A binder for this site on a DUF488 family protein from the Terrabacteria group faces a problem of mixed chemistry. The surface is largely helical, with hydrocarbon side chains lying among acids, amides and bases. Covering the hydrocarbon releases water favorably, whereas covering a polar group carries a cost unless the binder supplies a new partner.

The target sequence is: MPNRPFVPSARRKRAYRGTRARIADNIRLKRIYDPPSEDDGYRVLSTRYWPRGVPKSAVDDYTTKTAPSRALLREFKHEGLAWEDYVPLYLDEMQSEEAKSAIKRLAERAKSGSMTLMCICEDARRCHRSLLKNLIIEAAR

The starting binder, a nanobody of 115 residues, is: EVQLVESGGGLVQAGESLRLSCAASGSDSIILLMGWYRQPPGKQREGVAAILSDGDELYAESVKGRFAISKANAKNTVYLQMNSLRPEDTAVYYCKVYQGFSSYWGQGTQVTVSS

The two are predicted to dock like this:
Amino acid sequence: MPNRPFVPSARRKRAYRGTRARIADNIRLKRIYDPPSEDDGYRVLSTRYWPRGVPKSAVDDYTTKTAPSRALLREFKHEGLAWEDYVPLYLDEMQSEEAKSAIKRLAERAKSGSMTLMCICEDARRCHRSLLKNLIIEAAR
Amino acid sequence: EVQLVESGGGLVQAGESLRLSCAASGSDSIILLMGWYRQPPGKQREGVAAILSDGDELYAESVKGRFAISKANAKNTVYLQMNSLRPEDTAVYYCKVYQGFSSYWGQGTQVTVSS
Repeated sequence: MPNRPFVPSARRKRAYRGTRARIADNIRLKRIYDPPSEDDGYRVLSTRYWPRGVPKSAVDDYTTKTAPSRALLREFKHEGLAWEDYVPLYLDEMQSEEAKSAIKRLAERAKSGSMTLMCICEDARRCHRSLLKNLIIEAAR
Repeated sequence: EVQLVESGGGLVQAGESLRLSCAASGSDSIILLMGWYRQPPGKQREGVAAILSDGDELYAESVKGRFAISKANAKNTVYLQMNSLRPEDTAVYYCKVYQGFSSYWGQGTQVTVSS
């Protein structure tokens, strides 16, 4: 029998961080208009409005609760709100009970397999998808 | 609950520099965004600079090239290096931290830039 003493609390903290890294590896970002892949896993569309030309069969899950509000989306897309100002406003909106509940549900799903977060935007790095991924990872802890 | 300790404010002359710091304590959760906001006299609070958990830095246009944000992850501390200060940078500077589903404000530190 191997002699394996009890692991100190610091290793338990590293195990939690290891879980977070595994969840992050489960979550991909794509445009809804990109071709589907078998590697996509659970396909989640998070937009304020249903995108034109997208059949319901293209996604496994659709939620407006993790999309920016109509006002914030208008300001960012049409009224020149800079990304730097958008980021904290989006994070403020995700503090609502409605958004938290949706994010926790997605976090549970991400624990069990691959997930792809989708929006219409070209640049995922300047899109709520990138912020939402981080929120899901944190909620999965 | 996250507690924020701010320091580094003061009175300086135009063209000089200050460095603000904000240390966050009270949780092991990942901090999603740490940043600085300011409230100039008689104006609304406005964003200055922020740093995301992945290291992306965000700056208001008015401070780009003059201010630099950084963080020490092991200490959950954010710094704002403010160079080439101008009288219009006079404001109360507030640290703000997003952690989990909550956000927290510091008490604020006064920065005054005399002409």

Numbering runs sequentially along each chain and follows no antibody scheme. All structures and effects on binding are a model's predictions, presumably reasonable but never measured. Each mutant is made from the current lead, initially the starting nanobody, and compared with it.

The first mutant combines Y98V and F101L in CDR3. The binder's Tyr98 lies against target Pro88, Leu91 and Asp92, hydrogen bonding to Asp92 and the Pro88 backbone, while its Phe101 covers target Lys100, Ile103 and Ala139. Predicted affinity after these replacements stands far below that of the current lead. No reliable binding geometry emerges. Smaller aliphatic groups may cover too little surface, although neither replacement can be blamed alone.

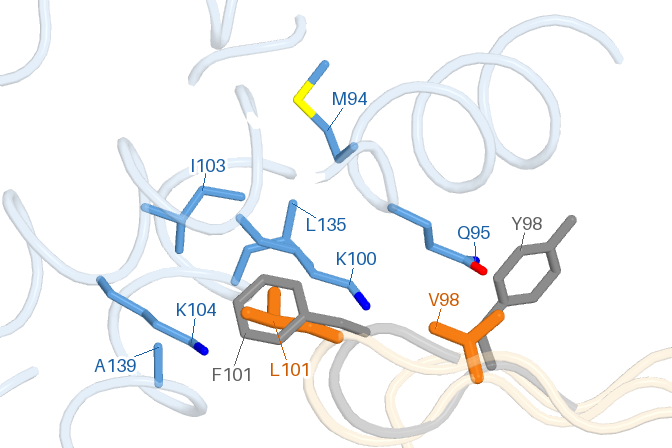
Y98V and F101L, with old side chains in gray, new ones in orange and target residues, including Gln95, Lys100 and Ile103, in blue. Throughout, dashed lines are the polar contacts of just the one model drawn; the text counts only contacts that most of the models share.

S29G in CDR1 is paired with L52Y in CDR2. Ser29 hydrogen bonds to target Glu138, and Leu52 grazes target Val87 and Leu131. According to the structural model, the pair greatly decreases binding. The nanobody's placement becomes uncertain, leaving a lost hydrogen bond and crowding by tyrosine as possible causes.

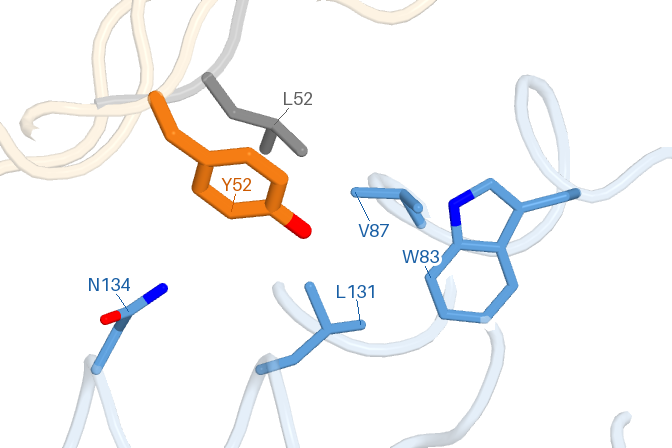
L52Y beside target Trp83, Val87, Leu131 and Asn134.

The next replacements are L32G and Y98M. Leu32 in CDR1 rests on target Asn134 and Leu135, and Tyr98 on the target helix bearing Leu91. Carrying both, the binder is expected to bind much worse than the current lead. The model settles on no complex, plausibly because a nonpolar side chain is removed just as a rigid ring gives way to a flexible chain.

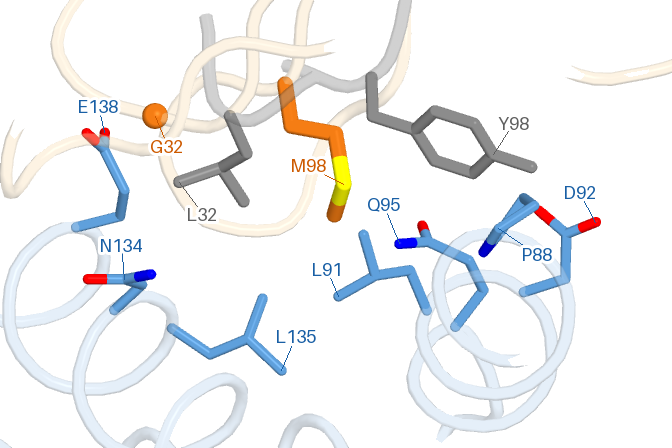
L32G and Y98M with target Pro88, Leu91, Asn134 and Leu135.

Y98G alone removes the side chain that meets target Pro88, Leu91 and Asp92. Computed affinity falls far below that of the current lead. No dependable pose remains, and this single replacement indicates that the interface relies on a side chain here, though glycine may also loosen the backbone.

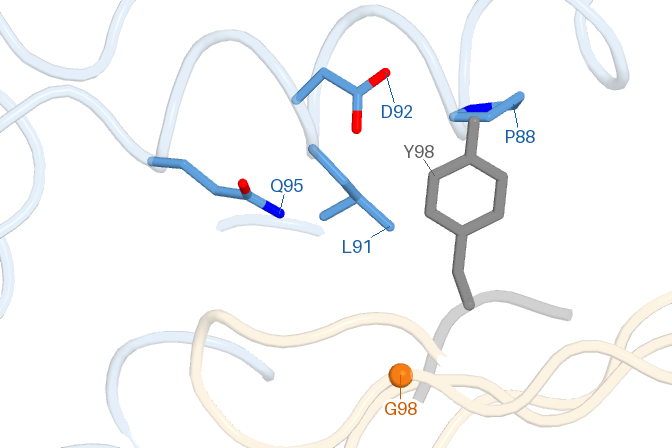
Y98G opposite target Pro88, Leu91, Asp92 and Gln95.

Another mutant joins D56Q to Y98F. Asp56 in CDR2 has no consistent target partner, whereas Tyr98 offers both packing and hydrogen bonds. In the model, these replacements increase binding, and the mutant becomes the current lead. Gln56 hydrogen bonds to target Trp83, and Phe98 settles against target Leu91, Gln95 and Leu135. The binder's Leu33, Leu52 and Phe101 also gain packing with target Pro88, Val87 and Leu135, respectively. The tyrosine hydroxyl thus appears dispensable, and a plain ring may suit the leucines better, but either replacement could supply the gain.

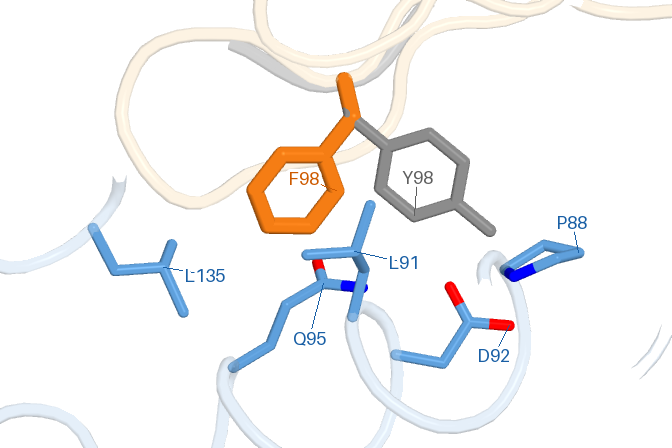
Y98F among target Pro88, Leu91, Asp92, Gln95 and Leu135.

S29Y and S103T follow. Ser29 hydrogen bonds to target Glu138, and Ser103 in CDR3 to target Asp92 and Gln95. With this pair, the binder is predicted to bind better than the current lead, and both replacements are carried forward. Tyr29 trades the hydrogen bond for packing against target Glu138 and Arg141, while Thr103 keeps the bonds that serine made. A broader contact at position 29 or a more restrained side chain at 103 could be responsible.

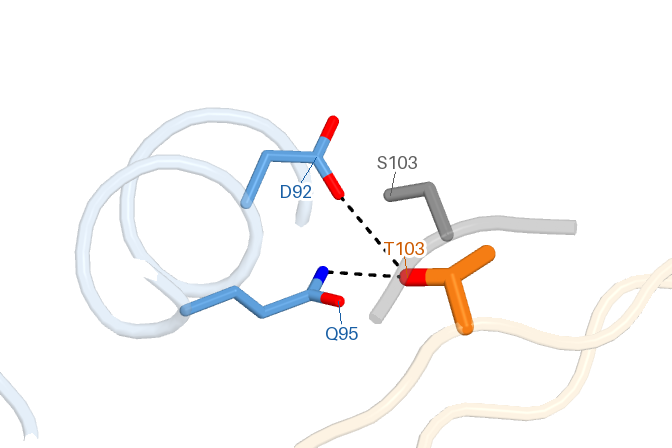
S103T facing target Asp92 and Gln95.

Y29R and L52D alter the tyrosine lying along target Glu138 and Arg141 and the leucine now resting on target Val87. Modelled affinity stands far below that of the current lead, with no trustworthy arrangement of the chains. Aspartate would be costly to bury against valine, and the new arginine might be repelled by target Arg141 despite the acid nearby.

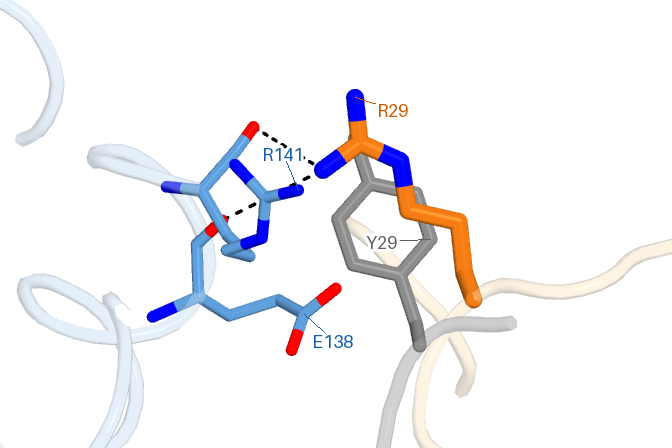
Y29R near target Glu138 and Arg141.

L33V comes together with F101G. Leu33 in CDR1 contacts target Pro88 and Leu91, and Phe101 now spans target Lys100, Leu135, Glu138 and Ala139. According to the structural model, the pair sharply decreases binding. New contacts cannot be assigned, but both replacements remove hydrocarbon, so lost packing is a likely cause.

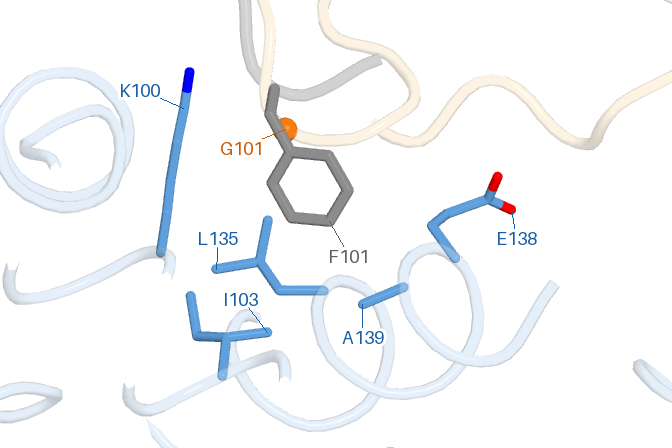
F101G with target Lys100, Ile103, Leu135, Glu138 and Ala139.

D28Q and F101K change Asp28 in CDR1, whose backbone hydrogen bonds to target Arg141, and the same broadly engaged phenylalanine. Carrying them, the binder is expected to bind far worse than the current lead. Its position is unresolved. Glutamine could in principle keep a backbone bond, so suspicion falls, without proof, on placing a charged lysine near target Leu135 and Lys100.

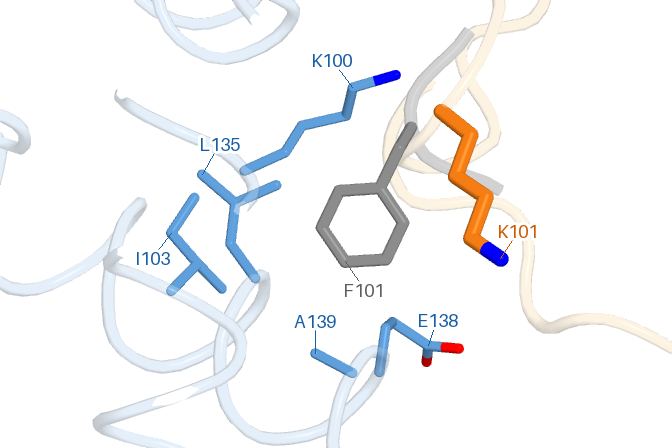
F101K amid target Lys100, Ile103, Leu135, Glu138 and Ala139.

S53Q and Q56Y both lie in CDR2, where Ser53 brushes target Asn134 and Gln56 hydrogen bonds to target Trp83. Predicted affinity ends up far below that of the current lead. No convincing complex forms. Both side chains grow, which may crowd the loop, and the amide that partnered the tryptophan is gone.

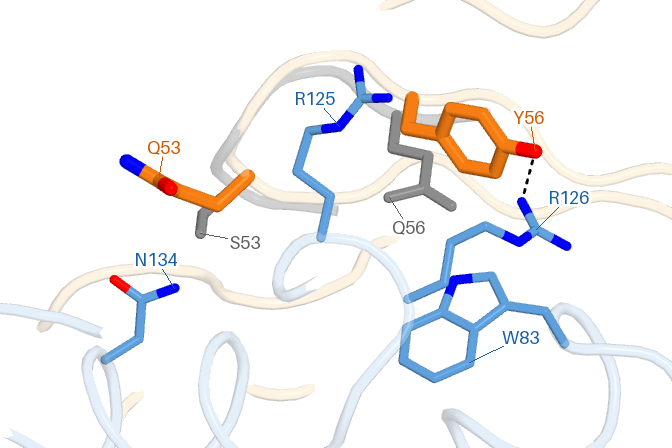
S53Q and Q56Y near target Trp83, Arg125, Arg126 and Asn134.

F98R replaces the ring seated on target Leu91, Gln95 and Leu135. The model indicates a large decrease in binding. Arg98 still lies against target Leu91 and Gln95 and adds a hydrogen bond to the Leu91 backbone, but it gives up Leu135. The binder also loses the packing of Leu33 against target Pro88 and Leu91, and of Ile30 against target Glu138. A new hydrogen bond apparently cannot repay the cost of putting a charge on this nonpolar patch and disturbing the neighboring contacts.

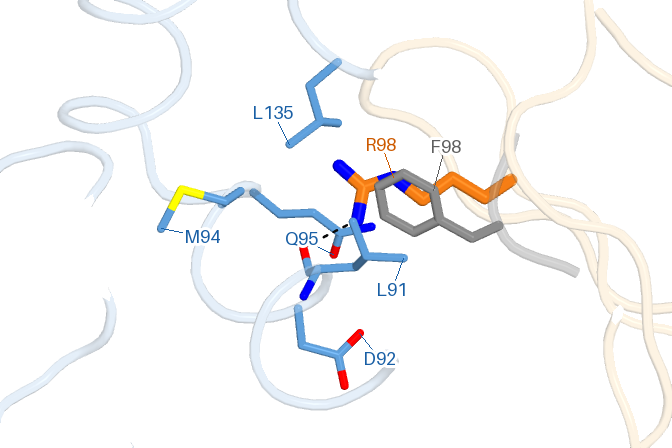
F98R with target Leu91, Asp92, Met94, Gln95 and Leu135.

Y59E concerns a CDR2 tyrosine that only skims target Glu84. Carrying it, the binder is predicted to bind like the current lead, which is retained. Glu59 stays just as marginal, and the binder's Tyr37 gains contact with target Pro88. Position 59 is probably exposed enough for water to screen the like charges.

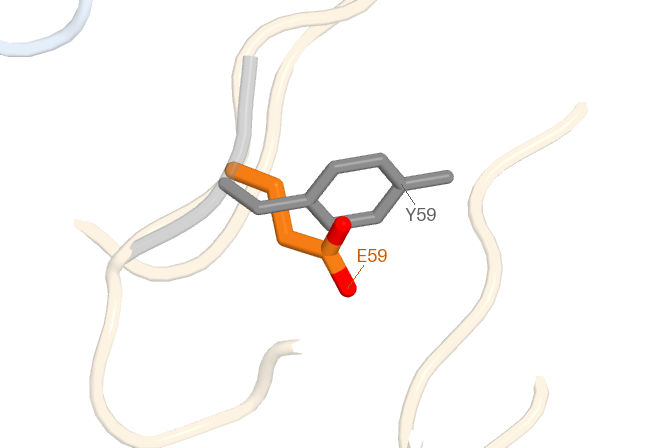
Y59E, with no target residue close enough to be drawn.

L33Y exchanges the leucine that sits on target Pro88 and Leu91. Computed affinity after this replacement stands above that of the current lead, and the mutant takes its place. Tyr33 keeps those partners and extends to target Val87. Here the gain belongs to a single replacement, probably because the ring covers more of the helix's nonpolar face.

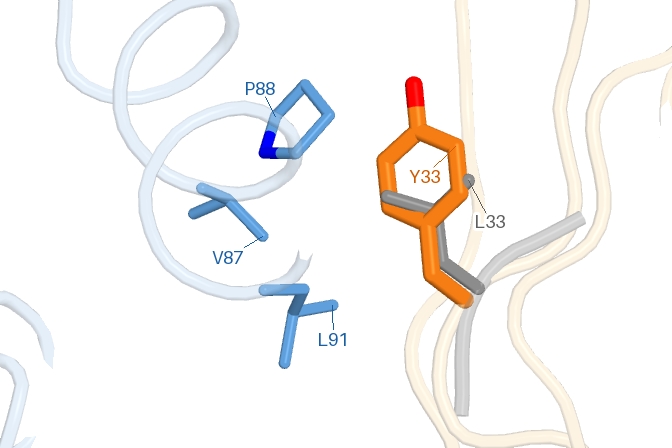
L33Y against target Val87, Pro88 and Leu91.

Y29S and L32I act on CDR1, where Tyr29 meets target Glu138 and Arg141, and Leu32 meets target Asn134 and Leu135. According to the structural model, binding is essentially unaffected, and the pair is not adopted. Ser29 regains its hydrogen bond to target Glu138, and Ile32 adds target Leu91 to the contacts leucine made. The binder's Asp28 backbone and Ile30 pick up target Arg20 and Ile137, respectively, but Lys96 loses its salt bridge to target Asp92 and Thr103 its backbone bond to target Gln95. Gains in CDR1 may offset losses in CDR3.

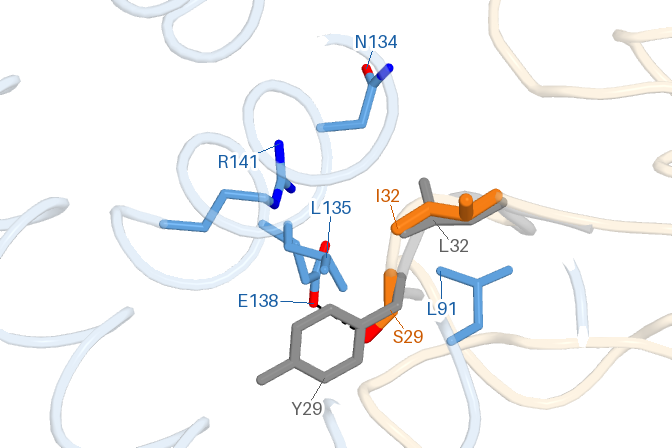
Y29S and L32I with target Leu91, Asn134, Leu135, Glu138 and Arg141.

Y33K and Y59R replace the ring covering target Val87, Pro88 and Leu91 and the peripheral tyrosine near target Glu84. With both, the binder is expected to bind much worse than the current lead. The model cannot place it reliably. Lysine on the nonpolar patch is the likelier cause, since position 59 tolerates glutamate, although arginine there is not tested alone.

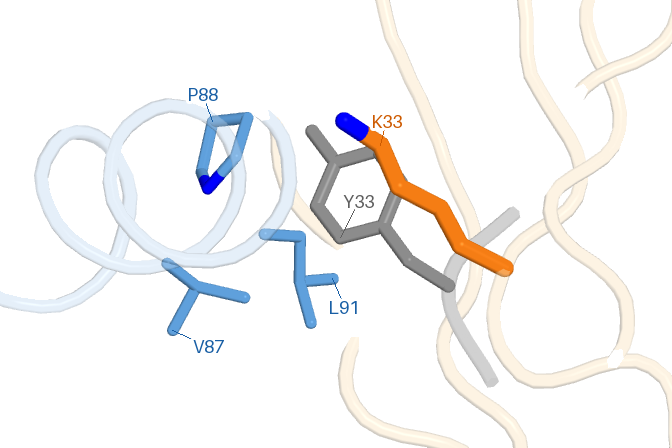
Y33K opposite target Val87, Pro88 and Leu91.

Y29S is also combined with S102K. Tyr29 lies along target Glu138 and Arg141, while Ser102 in CDR3 hardly reaches target Gln95. Predicted affinity stands about level with that of the current lead, which stays. Ser29 again hydrogen bonds to target Glu138, and Lys102 remains at the fringe. The binder's Ile30 gains target Arg141, while Thr103 loses its backbone bond to target Gln95. Serine and tyrosine seem to be comparable solutions at position 29.

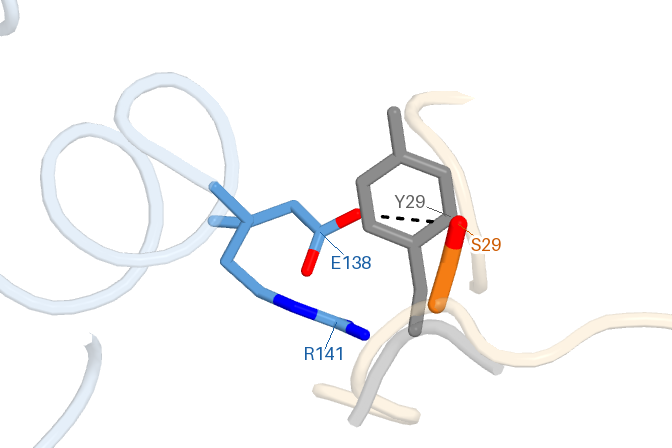
Y29S beside target Glu138 and Arg141.

Y59E and Q99A involve the tyrosine that skims target Glu84 and a CDR3 glutamine with no lasting target contact. In the model, they leave binding about the same and are not kept. Neither new side chain engages the target more closely, which probably accounts for the tolerance. Elsewhere the binder's Asp28 and Ile30 gain target Arg20 and Ile137, while Lys96 and Thr103 release target Asp92 and Thr103 loses its backbone bond to target Gln95. The local contacts do not explain these shifts.

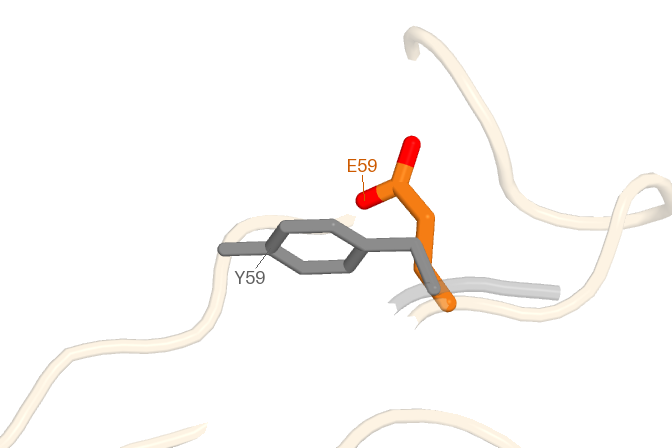
Y59E, shown without target residues because none lies near enough.

The best design overall is the L33Y mutant, which carries S29Y, L33Y, D56Q, Y98F and S103T. Its interface is modelled with confidence, and it is predicted to bind far better than the starting nanobody.

Its sequence is: EVQLVESGGGLVQAGESLRLSCAASGSDYIILYMGWYRQPPGKQREGVAAILSDGQELYAESVKGRFAISKANAKNTVYLQMNSLRPEDTAVYYCKVFQGFSTYWGQGTQVTVSS

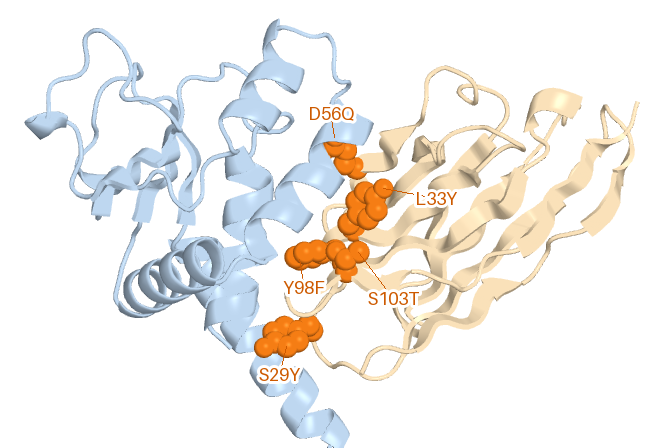
The whole final complex, with the target in pale blue, the binder in pale orange and side chains that differ from the start as orange spheres.

For this target, the predictions favor aromatic and aliphatic cover over the exposed hydrocarbon of the helices. The binder's Tyr33 serves target Val87, Pro88 and Leu91, its Phe98 bridges target Leu91 and Leu135, and its Phe101 reaches target Ile103, Leu135 and Ala139. Leucine or isoleucine at binder position 32 and leucines at 52 and 58 extend that cover. Around it, the favored design offers polar partners: Gln56 for target Trp83 and the Arg125 backbone, Lys96 for target Asp92, Thr103 for target Asp92 and Gln95, and the CDR1 backbone for target Glu138 and Arg141.

Binder position 29 appears to accept serine or tyrosine, and positions 59, 99 and 102 show room for variation. The predictions most directly disfavor glycine or arginine at 98. On the weaker evidence of paired replacements, they also argue against smaller or charged side chains at 33 and 101, glycine at 32, an acid at 52, and bulkier residues at 52, 53 and 56.